# Shaping a nanobody against a blue copper domain

The surface this nanobody covers is a short helix and its neighbouring loops on a blue (type 1) copper domain-containing protein from Streptomycetaceae.

Target sequence: MTVTETEYGLKLSRSSFTPGTYTFVADNAGHITHALSIDGPGVEDARTKDIQGGQMAPLTVTLKKGTYDLYCPVPGHKALGMDKRIEVG

Starting nanobody: QVQLVESGGGMVQPGGSLRLSCAASGFTFSRSAMHWVRRAPGKGPEWVSTIEGRTGTPSYADSVEGRFTISRDNAKNTLYLQMNSLKPEDTALYYCAKKKDSDPTVSGPYWGQGTQVTVSS

In silico complex, binder last:
Amino acid sequence: MTVTETEYGLKLSRSSFTPGTYTFVADNAGHITHALSIDGPGVEDARTKDIQGGQMAPLTVTLKKGTYDLYCPVPGHKALGMDKRIEVG
Amino acid sequence: QVQLVESGGGMVQPGGSLRLSCAASGFTFSRSAMHWVRRAPGKGPEWVSTIEGRTGTPSYADSVEGRFTISRDNAKNTLYLQMNSLKPEDTALYYCAKKKDSDPTVSGPYWGQGTQVTVSS
Repeated sequence: MTVTETEYGLKLSRSSFTPGTYTFVADNAGHITHALSIDGPGVEDARTKDIQGGQMAPLTVTLKKGTYDLYCPVPGHKALGMDKRIEVG
Repeated sequence: QVQLVESGGGMVQPGGSLRLSCAASGFTFSRSAMHWVRRAPGKGPEWVSTIEGRTGTPSYADSVEGRFTISRDNAKNTLYLQMNSLKPEDTALYYCAKKKDSDPTVSGPYWGQGTQVTVSS
């Protein structure tokens, strides 16, 4: 499953989730450095390394039922729009 | 309907100051976080500063903290960037930006056309 990163947006390849283990592939389709963080129930400090433009990095997490926030942790990027909330049911 | 128009750019010597303005319309300015982003020649966009809508809380990129001040005038729907102690590496096209509020695809923020800042001796 892919999270496409641009300046300054996130696009997920799917919108529906159930509990389980997922590998999110952060695909930096932009020109500047991005990363992917996931925050929510049972997930601590889940973050990719920094990803240069045109590169990808995986992030594997186990999701429980609840709400998760996916965002770019590079300063200012979340506020500009690199922020997506998902519900896991 | 969202319009953002930057102004106040120009040529200045190193160590100089400029104040940029962004006139905003087509949305509830006082509730919206507003941002400055710059694009130097041959580089991708770089986030510079954000000011929160409700709190007015500013934040800055490390490269400009201590030299730049973001502010807003909600009565005039205007965003400002005071730039002091300017360096040649601050040379860029400066844009104000607003996050799209409800677009589920999130194709990026709204941008103005930008205002050019050139720092050169």

At the outset, binder residues H35, V37, W47 and K99 surround the target's L80, while V37, P45, P109 and W111 meet the target's Y8. Numbering runs sequentially along each chain, not by an antibody scheme. Every structure here is computed, and every effect comes from comparing predicted interfaces, not from measurement. Each round changes the current lead, the best design so far, and is judged against it.

## CDR3 and the target's Y8 and L80

Round 1 makes A97Y at the base of CDR3, where alanine only grazes the target's L80. When you put A97Y into the binder, predicted affinity rises sharply, and the variant becomes the current lead. The tyrosine lies against target Y8 and L80 and hydrogen-bonds to the L80 backbone, probably filling a gap while anchoring its hydroxyl. The pose shifts, parting binder P104 from target K84 and binder P109 from target Y8.

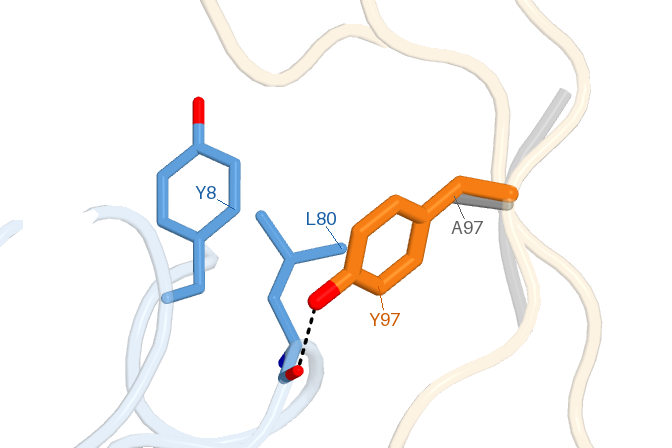
A97Y beside target Y8 and L80, with the old side chain gray, the new one orange and target residues blue. Only one of the repeated predictions is pictured each time, with dashes for its possible hydrogen bonds; only those that persist from model to model count as bonds in the text.

Round 2 tries P104D+T105D, at CDR3 positions with no lasting target contact. This variant shows a predicted gain in affinity, and both changes are kept. Neither aspartate settles against the target, but binder D103 gains a salt bridge to target K84. The more acidic loop may be drawn toward that lysine, though neither change can be credited alone.

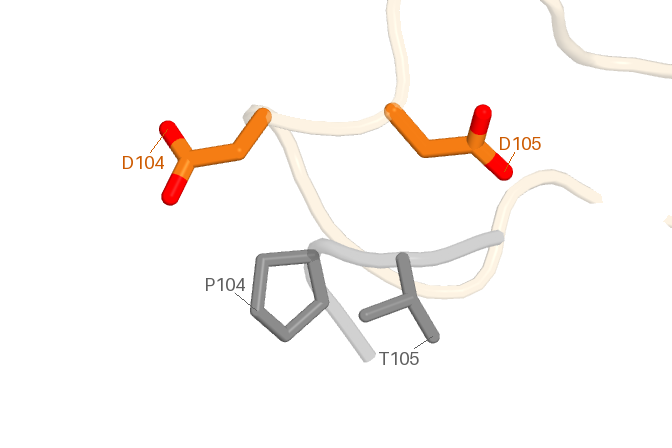
P104D+T105D, with the old binder laid onto the new pose and no target residue near enough to draw.

Round 3 tests T50Q+Y97N. Binder T50, in CDR2, brushes target A79, while Y97 engages target Y8 and L80. Predicted affinity decreases greatly, so the current lead stands. No reliable pose emerges; losing the ring is a plausible cause, but the glutamine may contribute.

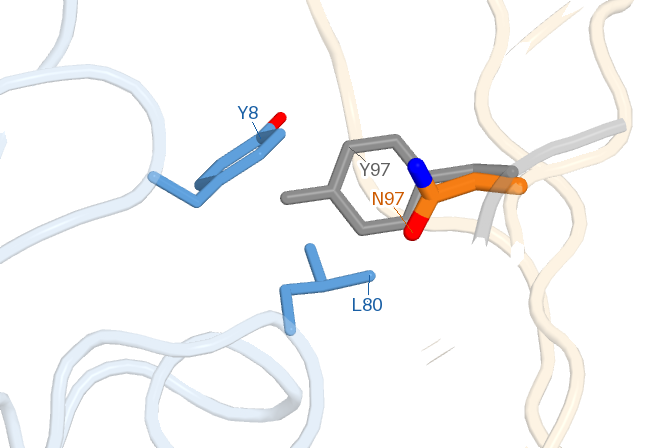
Y97N laid onto the earlier design's pose, with target Y8 and L80.

Round 4 makes Y97W, enlarging the ring that meets target Y8 and L80. In this variant the modelled interaction is much weakened, and tyrosine stays. Tryptophan keeps the same contacts, including the hydrogen bond, and binder H35 gains a bond to the target's A79 backbone. However, binder W111 leaves target Y8, which hints at crowding without fully explaining so large a loss.

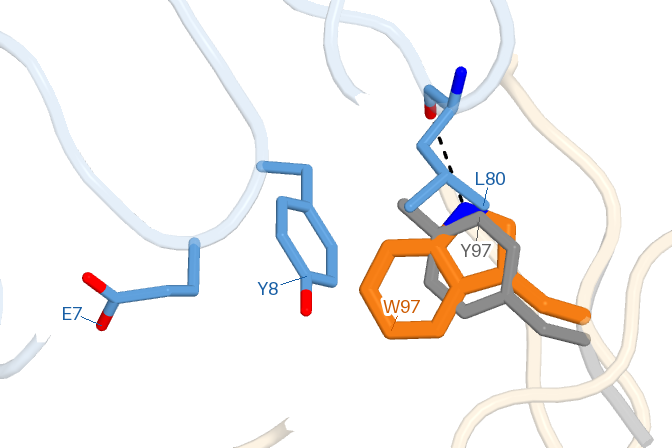
Y97W with target E7, Y8 and L80.

## CDR3 beside the target's helix

Round 5 makes K99G, removing a side chain that rests on target L80. Binding is expected to decrease steeply, and the change is dropped. Glycine hardly reaches L80, the salt bridge from binder D103 disappears, and binder K100 comes close to the like-charged target K84. Lost packing and a looser loop may both matter.

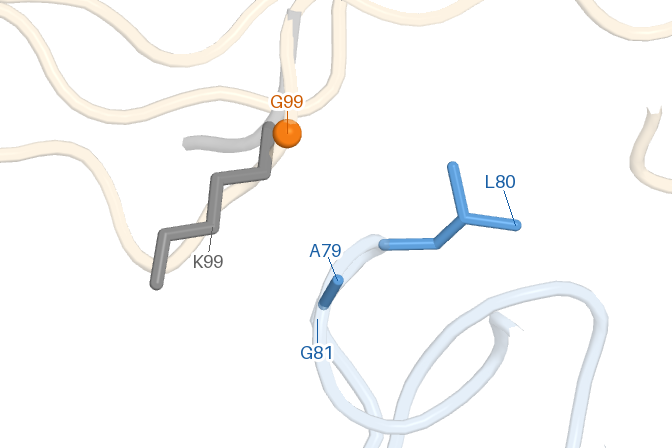
K99G with target A79, L80 and G81.

Round 6 tries R54S+K99R. Binder R54, in CDR2, has no lasting contact, and K99 rests on target L80. When you put both into the binder, predicted affinity rises, giving a new current lead. S54 makes no steady contact either. R99 lies against target L80 and G81, hydrogen-bonds to the K78 and A79 backbones, and forms a salt bridge with D83. Binder P45 also reaches target I32. Arginine's broad, charged tip suits the free carbonyls typical of a helix end, making it the likelier contributor, although it is not tested alone.

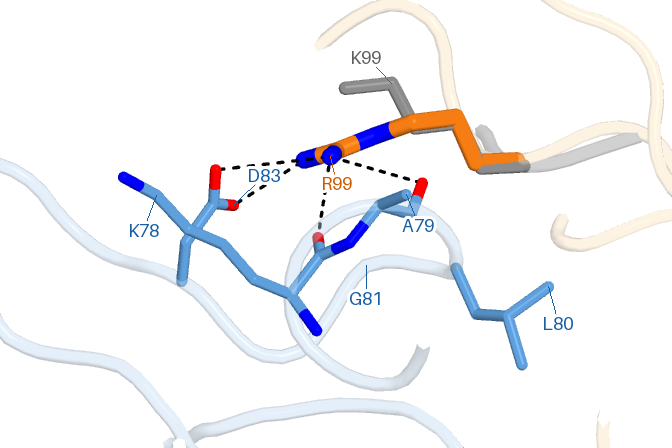
K99R with target K78, A79, L80, G81 and D83.

## CDR1 and the base of CDR3

Round 7 tests H35R+Y97V. Binder H35, in CDR1, sits against target A79 and L80, and Y97 against target Y8 and L80. The computed result is a large loss in affinity, and neither change is kept. With no trustworthy pose, the effects of a longer residue at 35 and a shorter one at 97 cannot be told apart.

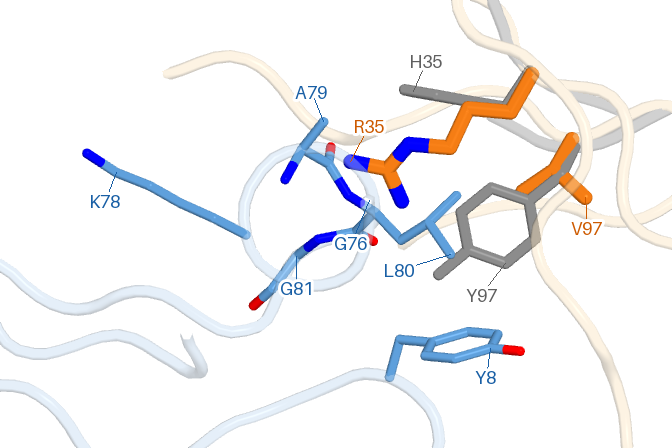
H35R+Y97V laid onto the earlier design's pose, with target residues including Y8, A79 and L80.

Round 8 makes Y97A, taking away the ring that touches target Y8 and L80. Predicted affinity decreases sharply, so tyrosine remains. Alanine scarcely meets L80. Binder P109 returns to target Y8, but binder P45 loses target I32, R99 its bond to target A79, and D103 its salt bridge. Tyrosine thus seems to hold the pose that other contacts depend on.

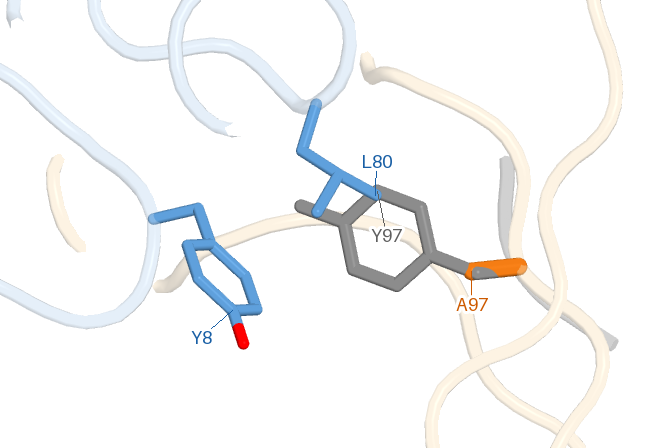
Y97A with target Y8 and L80.

Round 9 tries R99K+D104G. Binder R99 links the target's helix with its D83, while D104 has no steady partner. The modelled interaction is greatly weakened, and the pair is set aside. Lysine retains only the packing against target L80, suggesting that positive charge alone is not enough, though glycine may also unsettle the loop.

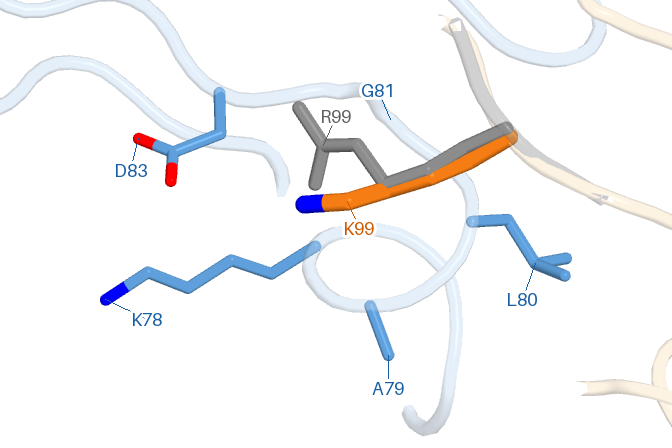
R99K with target K78, A79, L80, G81 and D83.

## CDR2 and CDR3 around the target's A79 and L80

Round 10 makes T50N, where threonine lightly touches target A79. Binding is expected to decrease relative to the current lead, which keeps threonine. Asparagine touches A79 just as lightly, and binder P45 loses target I32. The local contacts offer no clear explanation.

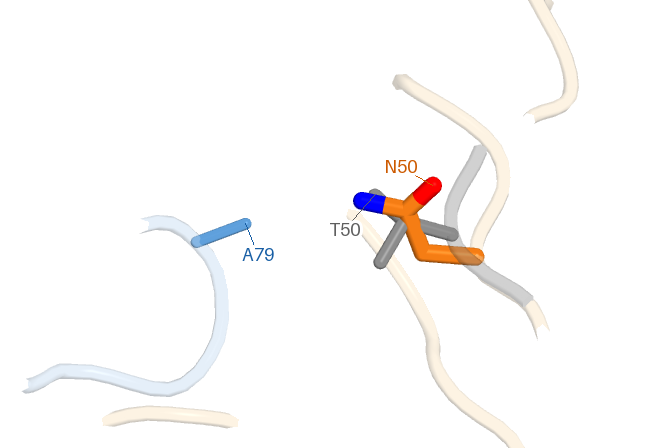
T50N with target A79.

Round 11 tests Y97N+R99L, replacing the ring against target Y8 and L80 and the arginine bonded to the helix. When you put these into the binder, predicted affinity falls heavily, and both are discarded. The variant has no dependable pose. Asparagine presumably cannot match the ring's packing, nor leucine the arginine's polar bonds.

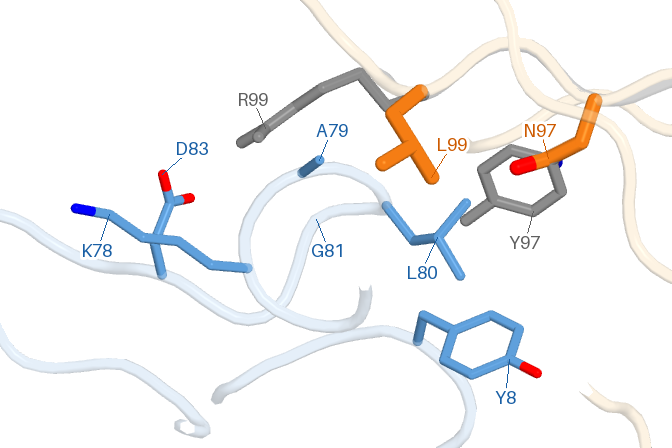
Y97N+R99L laid onto the earlier design's pose, with target residues including Y8, L80 and D83.

Round 12 tries Y97M+R99V at the same positions, both in contact with target L80. This variant gives a large predicted loss in affinity and is not kept. Its placement is uncertain, but the result suggests that hydrophobic character alone cannot replace this pair.

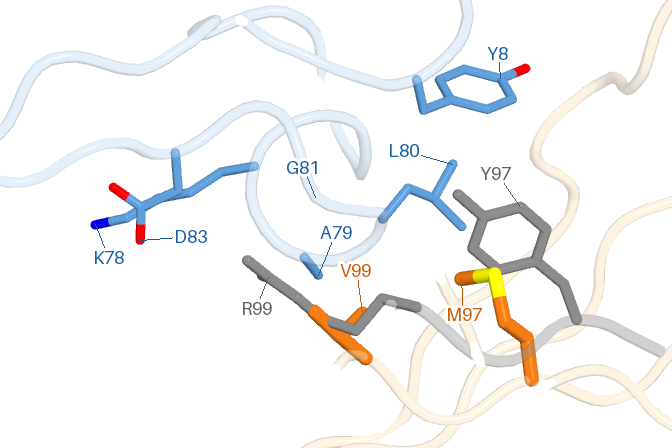
Y97M+R99V with target residues including Y8, L80 and D83.

Round 13 makes T50L, again at the threonine that skims target A79. Predicted affinity decreases greatly, leaving the current lead in place. No convincing pose is found. Since polar asparagine and nonpolar leucine both fare worse, threonine's compact, branched shape may be what fits here.

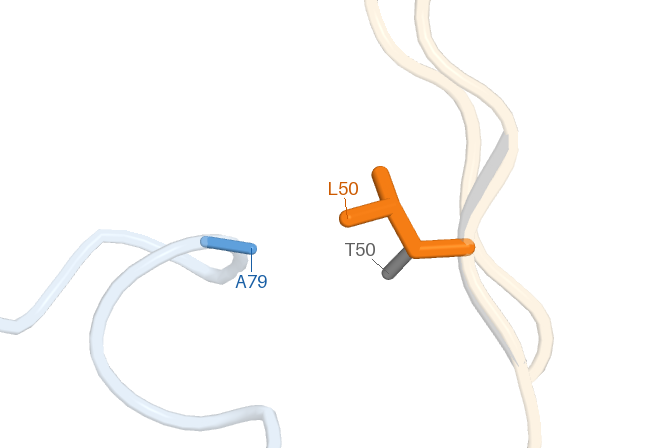
T50L laid onto the earlier design's pose, with target A79.

## The length of CDR3 and neighbouring CDR1

Round 14 tests Y97A+D105T. Binder Y97 contacts target Y8 and L80, whereas D105 has no stable partner. The modelled interaction is weakened, and the current lead is retained. Alanine only grazes L80, and the contacts lost in round 8 go again. Binder T105 now touches target G81 and bonds to its backbone, while binder V106 and P109 meet target K11 and Y8, respectively. The contacts from T105 and V106 may explain why the loss is milder than with Y97A alone.

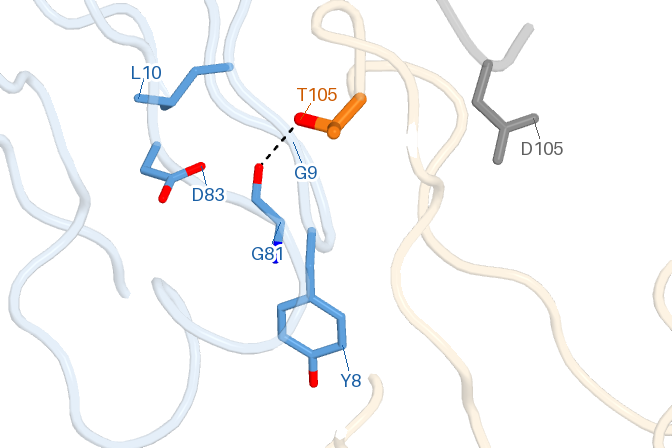
D105T, with the old binder laid onto the new pose and target residues including Y8, G81 and D83.

Round 15 makes H35Y, where histidine lies against target A79 and L80. Binding is expected to decrease sharply, so histidine stays. Tyrosine keeps that packing and adds a hydrogen bond to the A79 backbone, but binder V37 loses target L80. The larger ring may disturb the fit around that leucine by more than the new bond repays.

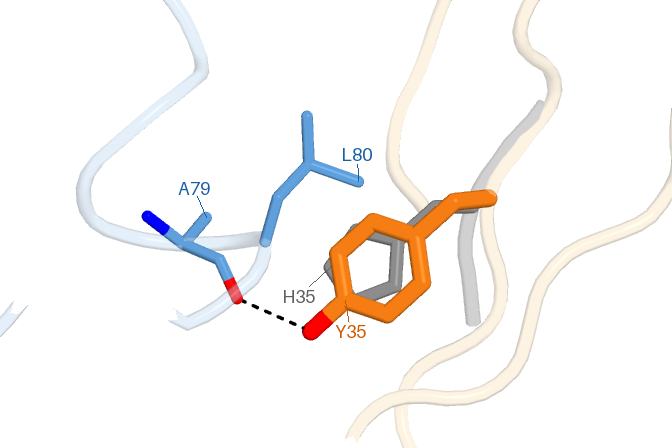
H35Y with target A79 and L80.

Round 16 tries Y97A+P109V. Binder Y97 sits against target Y8 and L80, and P109 has no persistent contact. When you put both into the binder, predicted affinity falls steeply, and neither is kept. V109 reaches target Y8 and L80, but A97 hardly touches L80 and R99 loses its bond to target A79. Covering the same residues from elsewhere apparently does not replace the tyrosine.

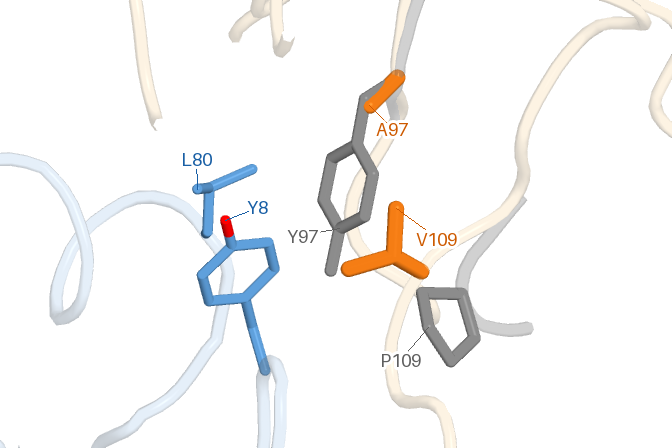
Y97A+P109V with target Y8 and L80.

## The whole interface

The best design is the one from round 6, R54S+A97Y+K99R+P104D+T105D. Its interface is confidently modelled, and its predicted affinity is far above that of the start.

Final sequence: QVQLVESGGGMVQPGGSLRLSCAASGFTFSRSAMHWVRRAPGKGPEWVSTIEGSTGTPSYADSVEGRFTISRDNAKNTLYLQMNSLKPEDTALYYCYKRKDSDDDVSGPYWGQGTQVTVSS

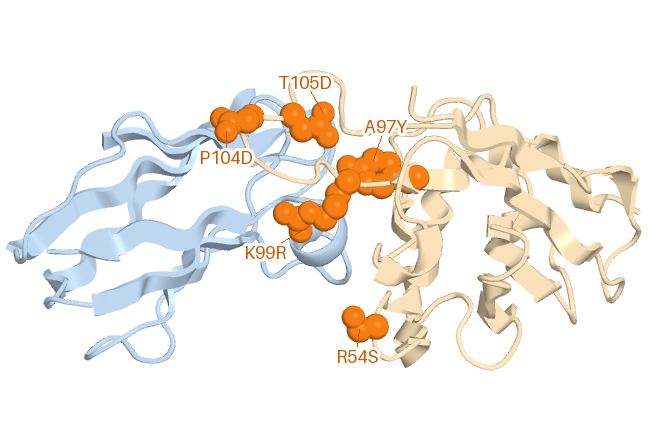
The final complex, with the target pale blue, the binder pale orange and side chains that differ from the start as orange spheres.

The predictions favor a binder that encloses the target's Y8 and L80 and bonds to the backbone of its helix. On the binder, that means tyrosine at 97 for packing plus a hydrogen bond, supported by framework residues V37, P45, W47 and W111. They also favor arginine at 99, reaching the helix and target D83, and an acidic stretch at 103 to 105, with D103 facing target K84, though both preferences rest on paired changes.

Histidine at 35 and threonine at 50 fare better than the replacements tried. The predictions argue against shrinking or enlarging the ring at 97, removing the side chain at 99, and adding bulk at 35 or 50, even where a new hydrogen bond appears.